# Shaping a minibinder against an HxlR-type helix-turn-helix protein

The target is an HTH hxlR-type domain-containing protein from Bacteroidota. The site we are looking at combines a helical surface with neighbouring strands and a proline-rich loop, and the binder is a 68-residue helical miniprotein.

Target sequence: MATPRKEFSTNTENLQTLAEACDVNEVLAQISLRWKMQVLYCIAEGISQFSTLKKAFPTMSDQILSTRLKELKEEFLVIAEPVENTTPPQIRYIPTEKGTQLLKIILDLHHWGLNWKMVGNNYCTMNLPRLMEEDRKEK

Starting binder: GPFSVDAFFSELAEKYGDDAVDFFAWLLMEEEDDENFSGIFSAEKLAELAELSPEMYEFYMEFRAANQ

The binder's helix 1 sits against target D62 and Q63. Helix 2 runs from target S51 and K55, past F50 and the P88–P89 loop, to K70 and K73, and the loop that follows it stays close to K70. All structures and binding outcomes here are predictions, and none has been tested experimentally. Each replacement is made in the binder, and each variant is built on and compared with the best design so far.

## Helix 1 and the start of helix 2

D18I seems to diminish predicted affinity sharply. Binder D18, early in helix 2, rests on target S51 and forms a salt bridge with K55. Isoleucine cannot pair with a lysine, which may explain the loss, but the variant has no reliable docked structure to inspect.

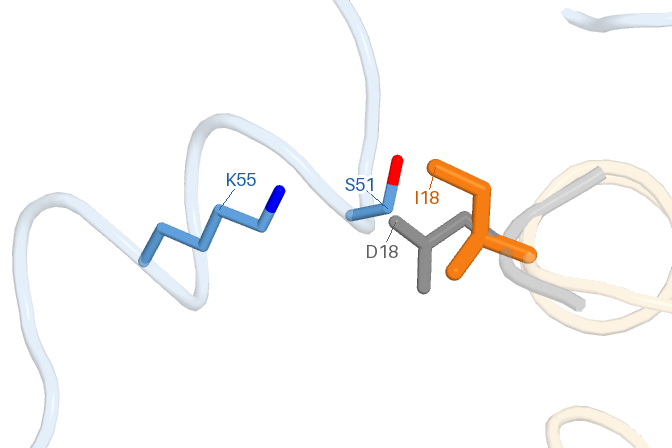
D18I beside target S51 and K55, with the old side chain in gray, the new one in orange and target residues in blue. Here and below, any dashes link polar atoms that lie close in one sampled model; a bond that most other predictions lack is treated as absent in the text.

For D6Q/D18A we compute weaker binding. Binder D6, in helix 1, lies against target S61 and D62 and hydrogen-bonds to the backbone of D62 and Q63. Glutamine would remove the like-charge repulsion with D62 but might fit that backbone less well, while alanine gives up the K55 salt bridge. The binder's placement is uncertain, and the two effects cannot be separated.

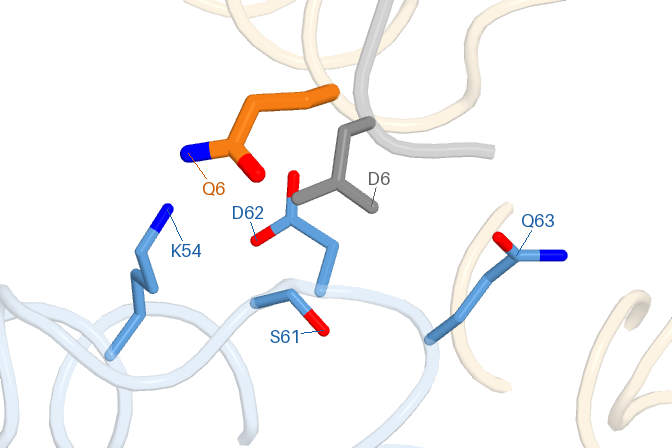
D6Q with target K54, S61, D62 and Q63.

F23M yields a looser binder in the model. The ring of binder F23, in helix 2, lies against target P88 and P89, whereas methionine keeps only P88. Prolines stack well on aromatic faces, and a flexible chain is probably a poor substitute, even though binder V21 and D22 pick up some packing nearby.

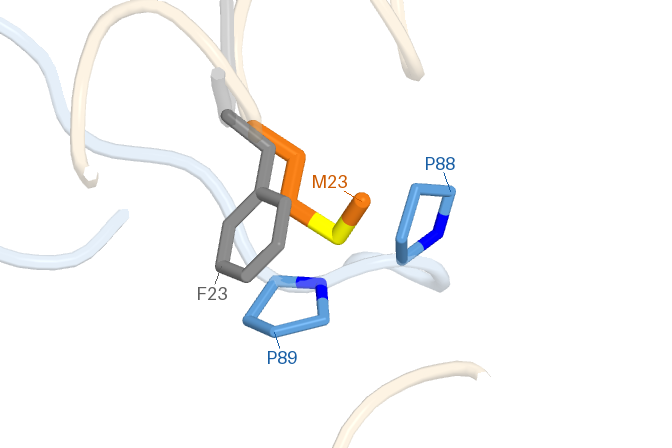
F23M with target P88 and P89.

Our calculations indicate that D18P/D33E disfavors complex formation. Proline loses the bridge to target K55 and only grazes S51. In the loop after helix 2, the backbone hydrogen bond to target K70 passes from binder residue 33 to E32. Since that bond is replaced, I suspect the lost salt bridge matters more.

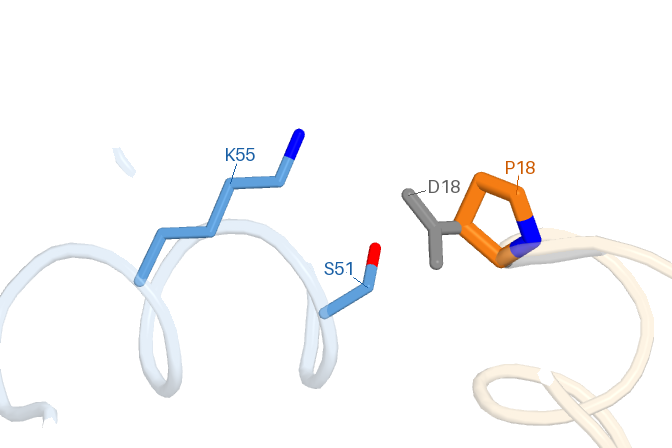
D18P with target S51 and K55.

## Along helix 2

E30D seems to leave predicted affinity intact. Binder E30, late in helix 2, forms a salt bridge with target K73, and aspartate does the same. The lysine is presumably flexible enough to meet the shorter acid. With nothing gained, the starting design remains the reference.

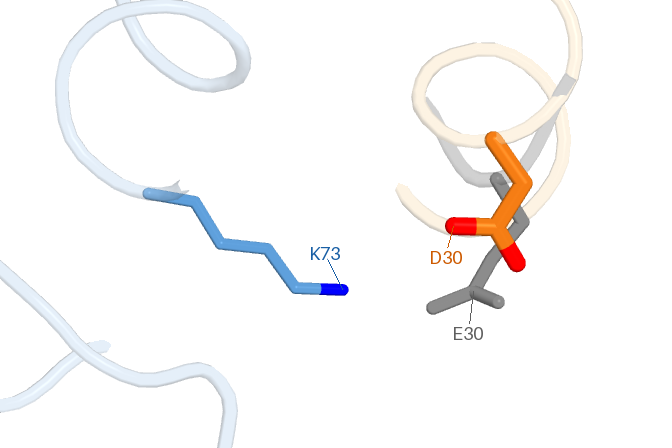
E30D with target K73.

The computed result for V5I/W26Y is tighter binding. In helix 1, valine touches target D62 and Q63, while isoleucine touches only Q63. In helix 2, tryptophan lies on target I91, and tyrosine reaches A80 as well. The smaller ring may settle better on these nonpolar strand residues, although neither replacement is tested alone. Both are carried forward.

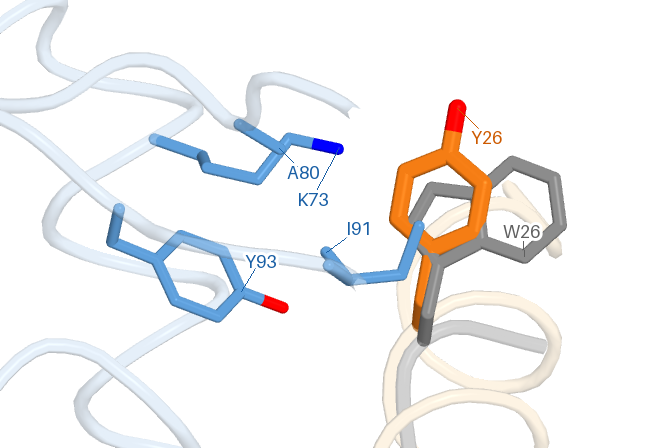
W26Y with target K73, A80, I91 and Y93.

F23Q gives a much looser predicted complex. Glutamine hydrogen-bonds to the backbone of target P88 and touches P88 and Q90, but it leaves P89, and binder Y26 loses target A80. A new hydrogen bond apparently does not make up for a ring lying across both prolines.

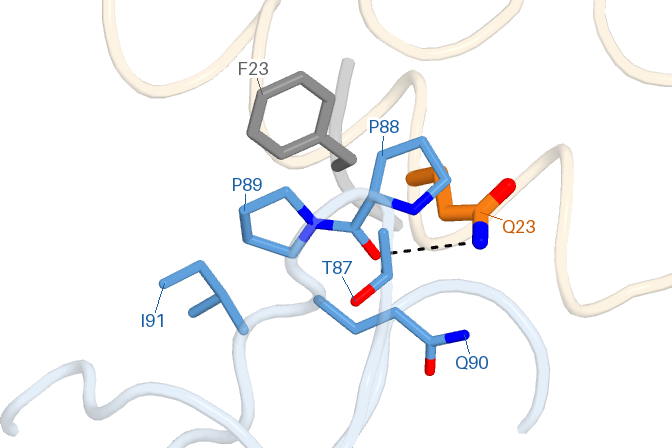
F23Q with the target segment from T87 to I91.

## Helix 2 and the loop that follows

By our calculations, D22E/F37L strongly disfavors the complex. Binder D22, in helix 2, hydrogen-bonds to target Q49 and S51, including the S51 backbone, while F37 in the loop covers target S66, T67 and K70. Glutamate could overreach those closely spaced partners, and leucine offers less surface than a ring. With no dependable pose, either explanation remains conjecture.

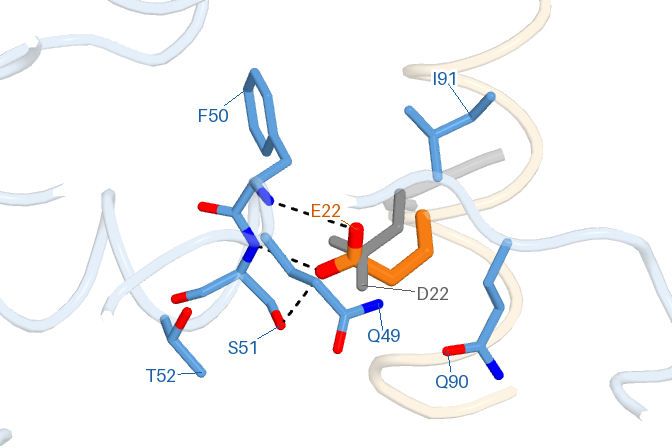
D22E with target Q49, F50, S51, T52, Q90 and I91.

E32F appears to cut modelled affinity severely. Binder E32, just past helix 2, hardly meets target K70. Phenylalanine packs on S66 and hydrogen-bonds to K70 through its backbone, but binder E31 loses its own bond to K70, I5 leaves target Q63, and Y26 leaves A80. My reading is that the bulky, rigid ring fits only by shifting the rest of the binder.

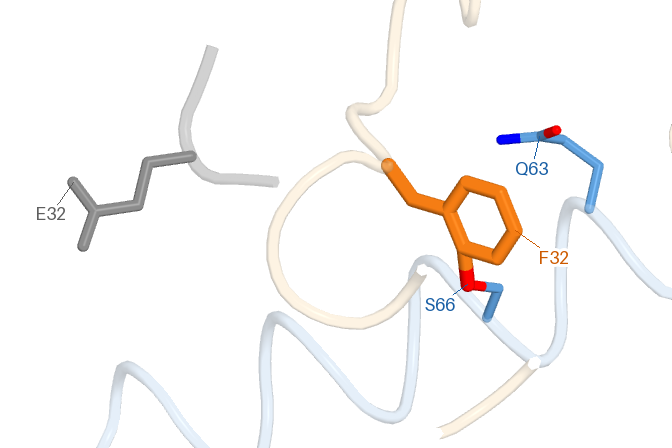
E32F near target Q63 and S66, with the old binder superimposed on the new pose.

Binding is computed to weaken with D18Y/F37A. Tyrosine still lies on target S51 but makes no salt bridge with K55, and alanine gives up the packing of binder F37 on target S66, T67 and K70. Either loss could be responsible, and a new contact between binder M29 and target K73 does not offset them.

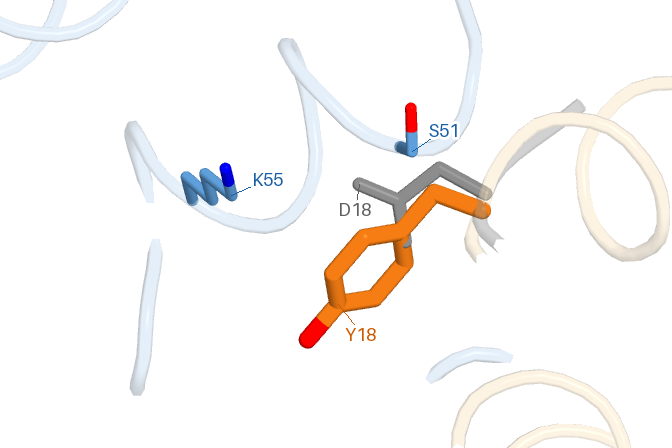
D18Y with target S51 and K55.

D18L/D22S makes a far looser binder in the prediction, with no trustworthy pose. Both acids at the start of helix 2 are gone. Leucine cannot pair with target K55, and serine is probably too short to reproduce the hydrogen bonds to Q49 and S51.

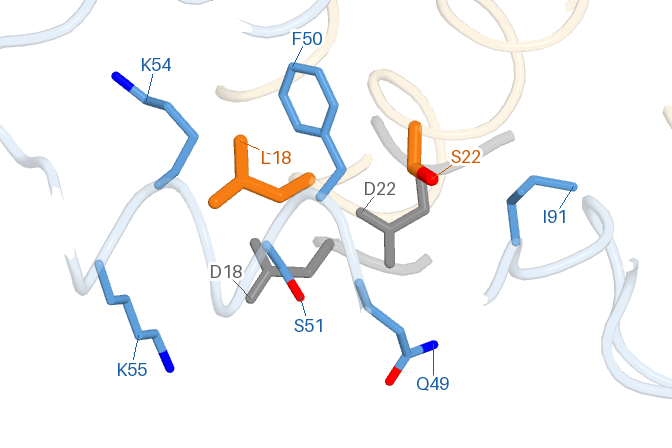
D22S and D18L with target Q49, F50, S51, K54, K55 and I91.

Our calculations indicate that M29I favors complex formation. Binder M29, late in helix 2, lies on target L69, K70 and Y93. Isoleucine keeps L69 and K70, leaves Y93, and adds S66 and K73, while binder E30 now packs on K73 too. A compact, branched side chain may sit more snugly against the leucine and the aliphatic stems of the lysines. M29I joins the best design so far.

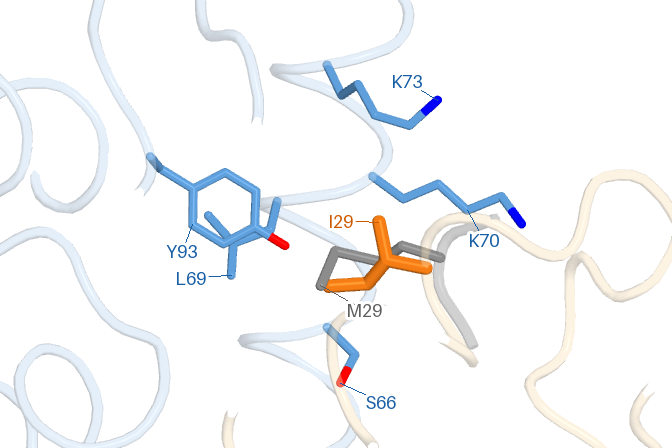
M29I with target S66, L69, K70, K73 and Y93.

## Facing the target's strands and proline loop

Y26E/E31D seems to lower predicted affinity. Glutamate at binder position 26 keeps target I91 and gains a salt bridge with K73 and a hydrogen bond to Y93. However, it loses A80, and binder I29 and E30 stop packing on K73. At the end of helix 2, D31 preserves the backbone bond to target K70, so the likelier cost is trading a ring for a charge on a partly nonpolar patch.

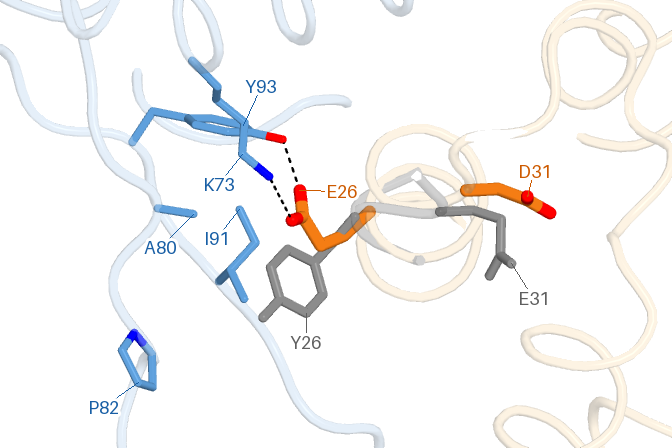
Y26E and E31D with target K73, A80, P82, I91 and Y93.

For E35A/L52E, computed binding is essentially unaltered. Alanine removes a loop acid from the vicinity of target E74 and makes no lasting contact itself. In the binder's helix 3, glutamate touches target P89 just as leucine does. Both effects may be small, or they may cancel. The pair is not kept.

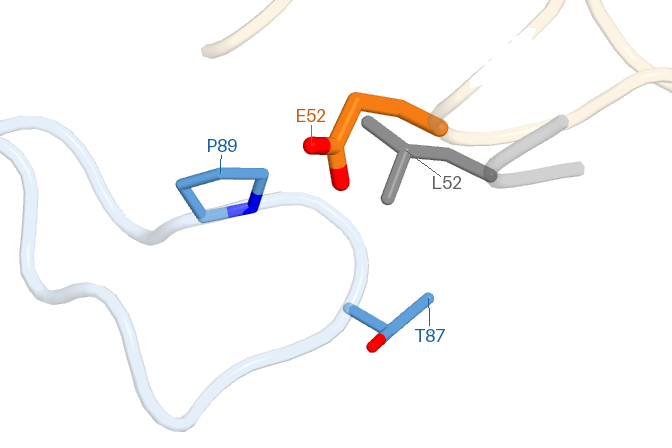
L52E with target T87 and P89.

D18R yields a much looser binder in the model. Arginine still touches target S51, but it replaces the acidic partner of K55 with another positive charge. Farther along, binder Y26, E30 and F37 lose packing on target A80, K73 and S66, respectively. Together with D18I, this argues that the negative charge helps seat the whole helix.

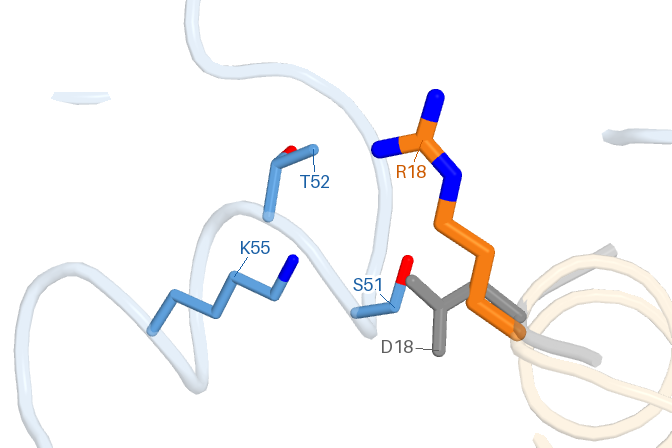
D18R with target S51, T52 and K55.

The calculations indicate that F23A strongly disfavors the complex. Alanine reaches target P88 but not P89, and binder I29 and E30 lose their packing on K73. Methionine, glutamine and alanine differ widely in chemistry, yet all lose P89, which points to the broad face of the ring as the useful feature.

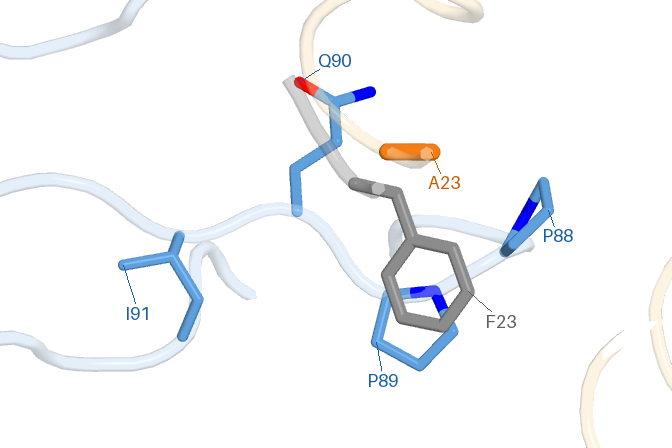
F23A with target P88, P89, Q90 and I91.

## The binder's loops and helix 1

Y16L/E32L appears to enhance predicted affinity. Binder position 16, in the loop before helix 2, has no persistent target contact with either side chain. Position 32 goes from no stable contact to leucine packing on target S66 and K70, and binder E35 now lies on T67 with a backbone hydrogen bond to Q63. These gains come at the expense of some packing on K73 and the bond from binder E31 to K70.

Leucine may fit where the larger phenylalanine does not, though the surrounding design has changed since E32F and Y16L could contribute indirectly. Both replacements are carried forward.

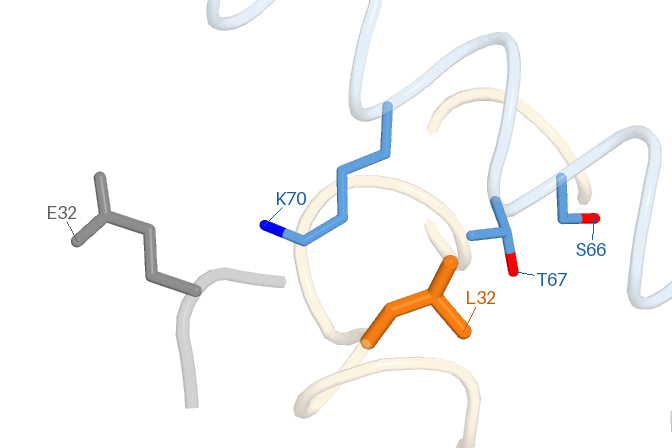
E32L near target S66, T67 and K70, with the old binder superimposed on the new pose.

With I5R/E35Q we compute much weaker binding. Arginine keeps target Q63 but loses D62, forming no salt bridge with it, and neighbouring binder D6 loses its hydrogen bond to the Q63 backbone. Glutamine gives up the loop's contacts with target Q63 and T67. Position 35 tolerated alanine in an earlier pair, but that was before it made these contacts, so either replacement could be responsible.

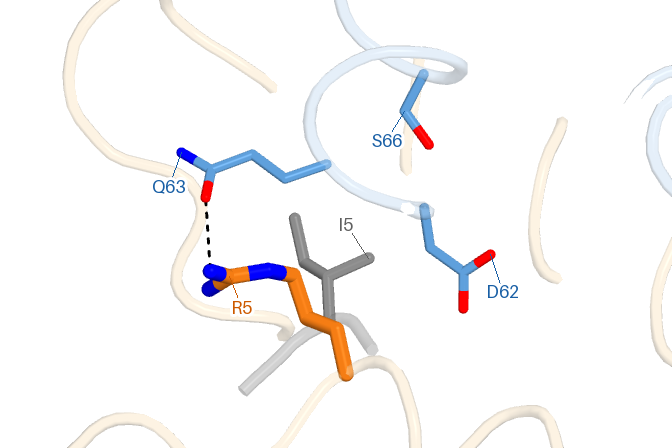
I5R with target D62, Q63 and S66.

D6Q/F23V gives a far looser predicted complex. Glutamine keeps its packing and backbone bond with target D62 but loses S61 and the bond to Q63. Valine only brushes target P89, where phenylalanine covers P88, P89 and I91. The loss of the ring fits the other results at position 23, while the share due to D6Q is unknown.

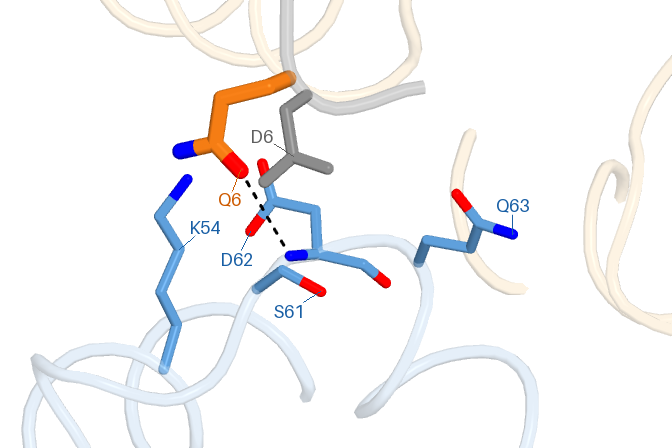
D6Q with target K54, S61, D62 and Q63.

## What this target asks of a binder

The best design overall carries V5I/Y16L/W26Y/M29I/E32L. It is predicted to bind far better than the starting design, and its interface is modelled with confidence.

Final binder: GPFSIDAFFSELAEKLGDDAVDFFAYLLIEELDDENFSGIFSAEKLAELAELSPEMYEFYMEFRAANQ

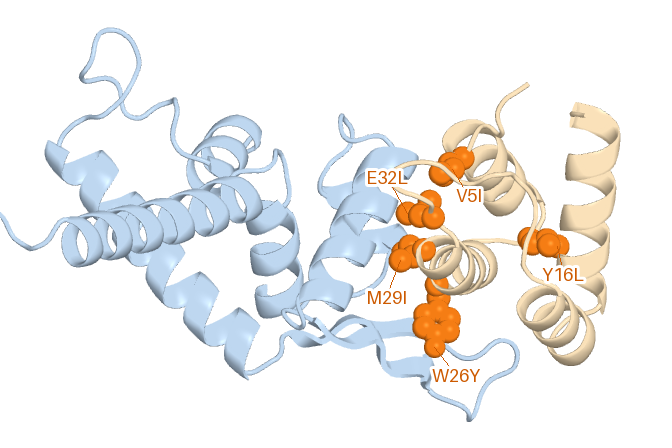
The whole final complex, with the target in pale blue, the binder in pale orange and the side chains that differ from the start as orange spheres.

The predictions favor an acidic start to helix 2. The clearest case is binder D18, paired with target K55, since every variant that replaces it fares worse. Binder D22 at target Q49 and S51, and D6 at the backbone of D62 and Q63, also look worth keeping, although they are changed only alongside other residues. Opposite target K73, either aspartate or glutamate serves at binder position 30.

Elsewhere the models favor well-fitted, largely nonpolar side chains. Binder F23 against the target's prolines and I29 against L69 and K70 have the most direct support. Binder Y26 on target A80 and I91, L32 on S66 and K70, and I5 by D62 and Q63 belong to favorable pairs, so their individual worth is less certain. Binder F9, V21 and A25 surround target F50 but are never varied.

The predictions argue against a neutral or positive residue at binder position 18, removing the ring at 23, phenylalanine at 32 and, more tentatively, an acid at 26 or arginine at 5. A new hydrogen bond or salt bridge is not enough here when it comes at the cost of packing along helix 2.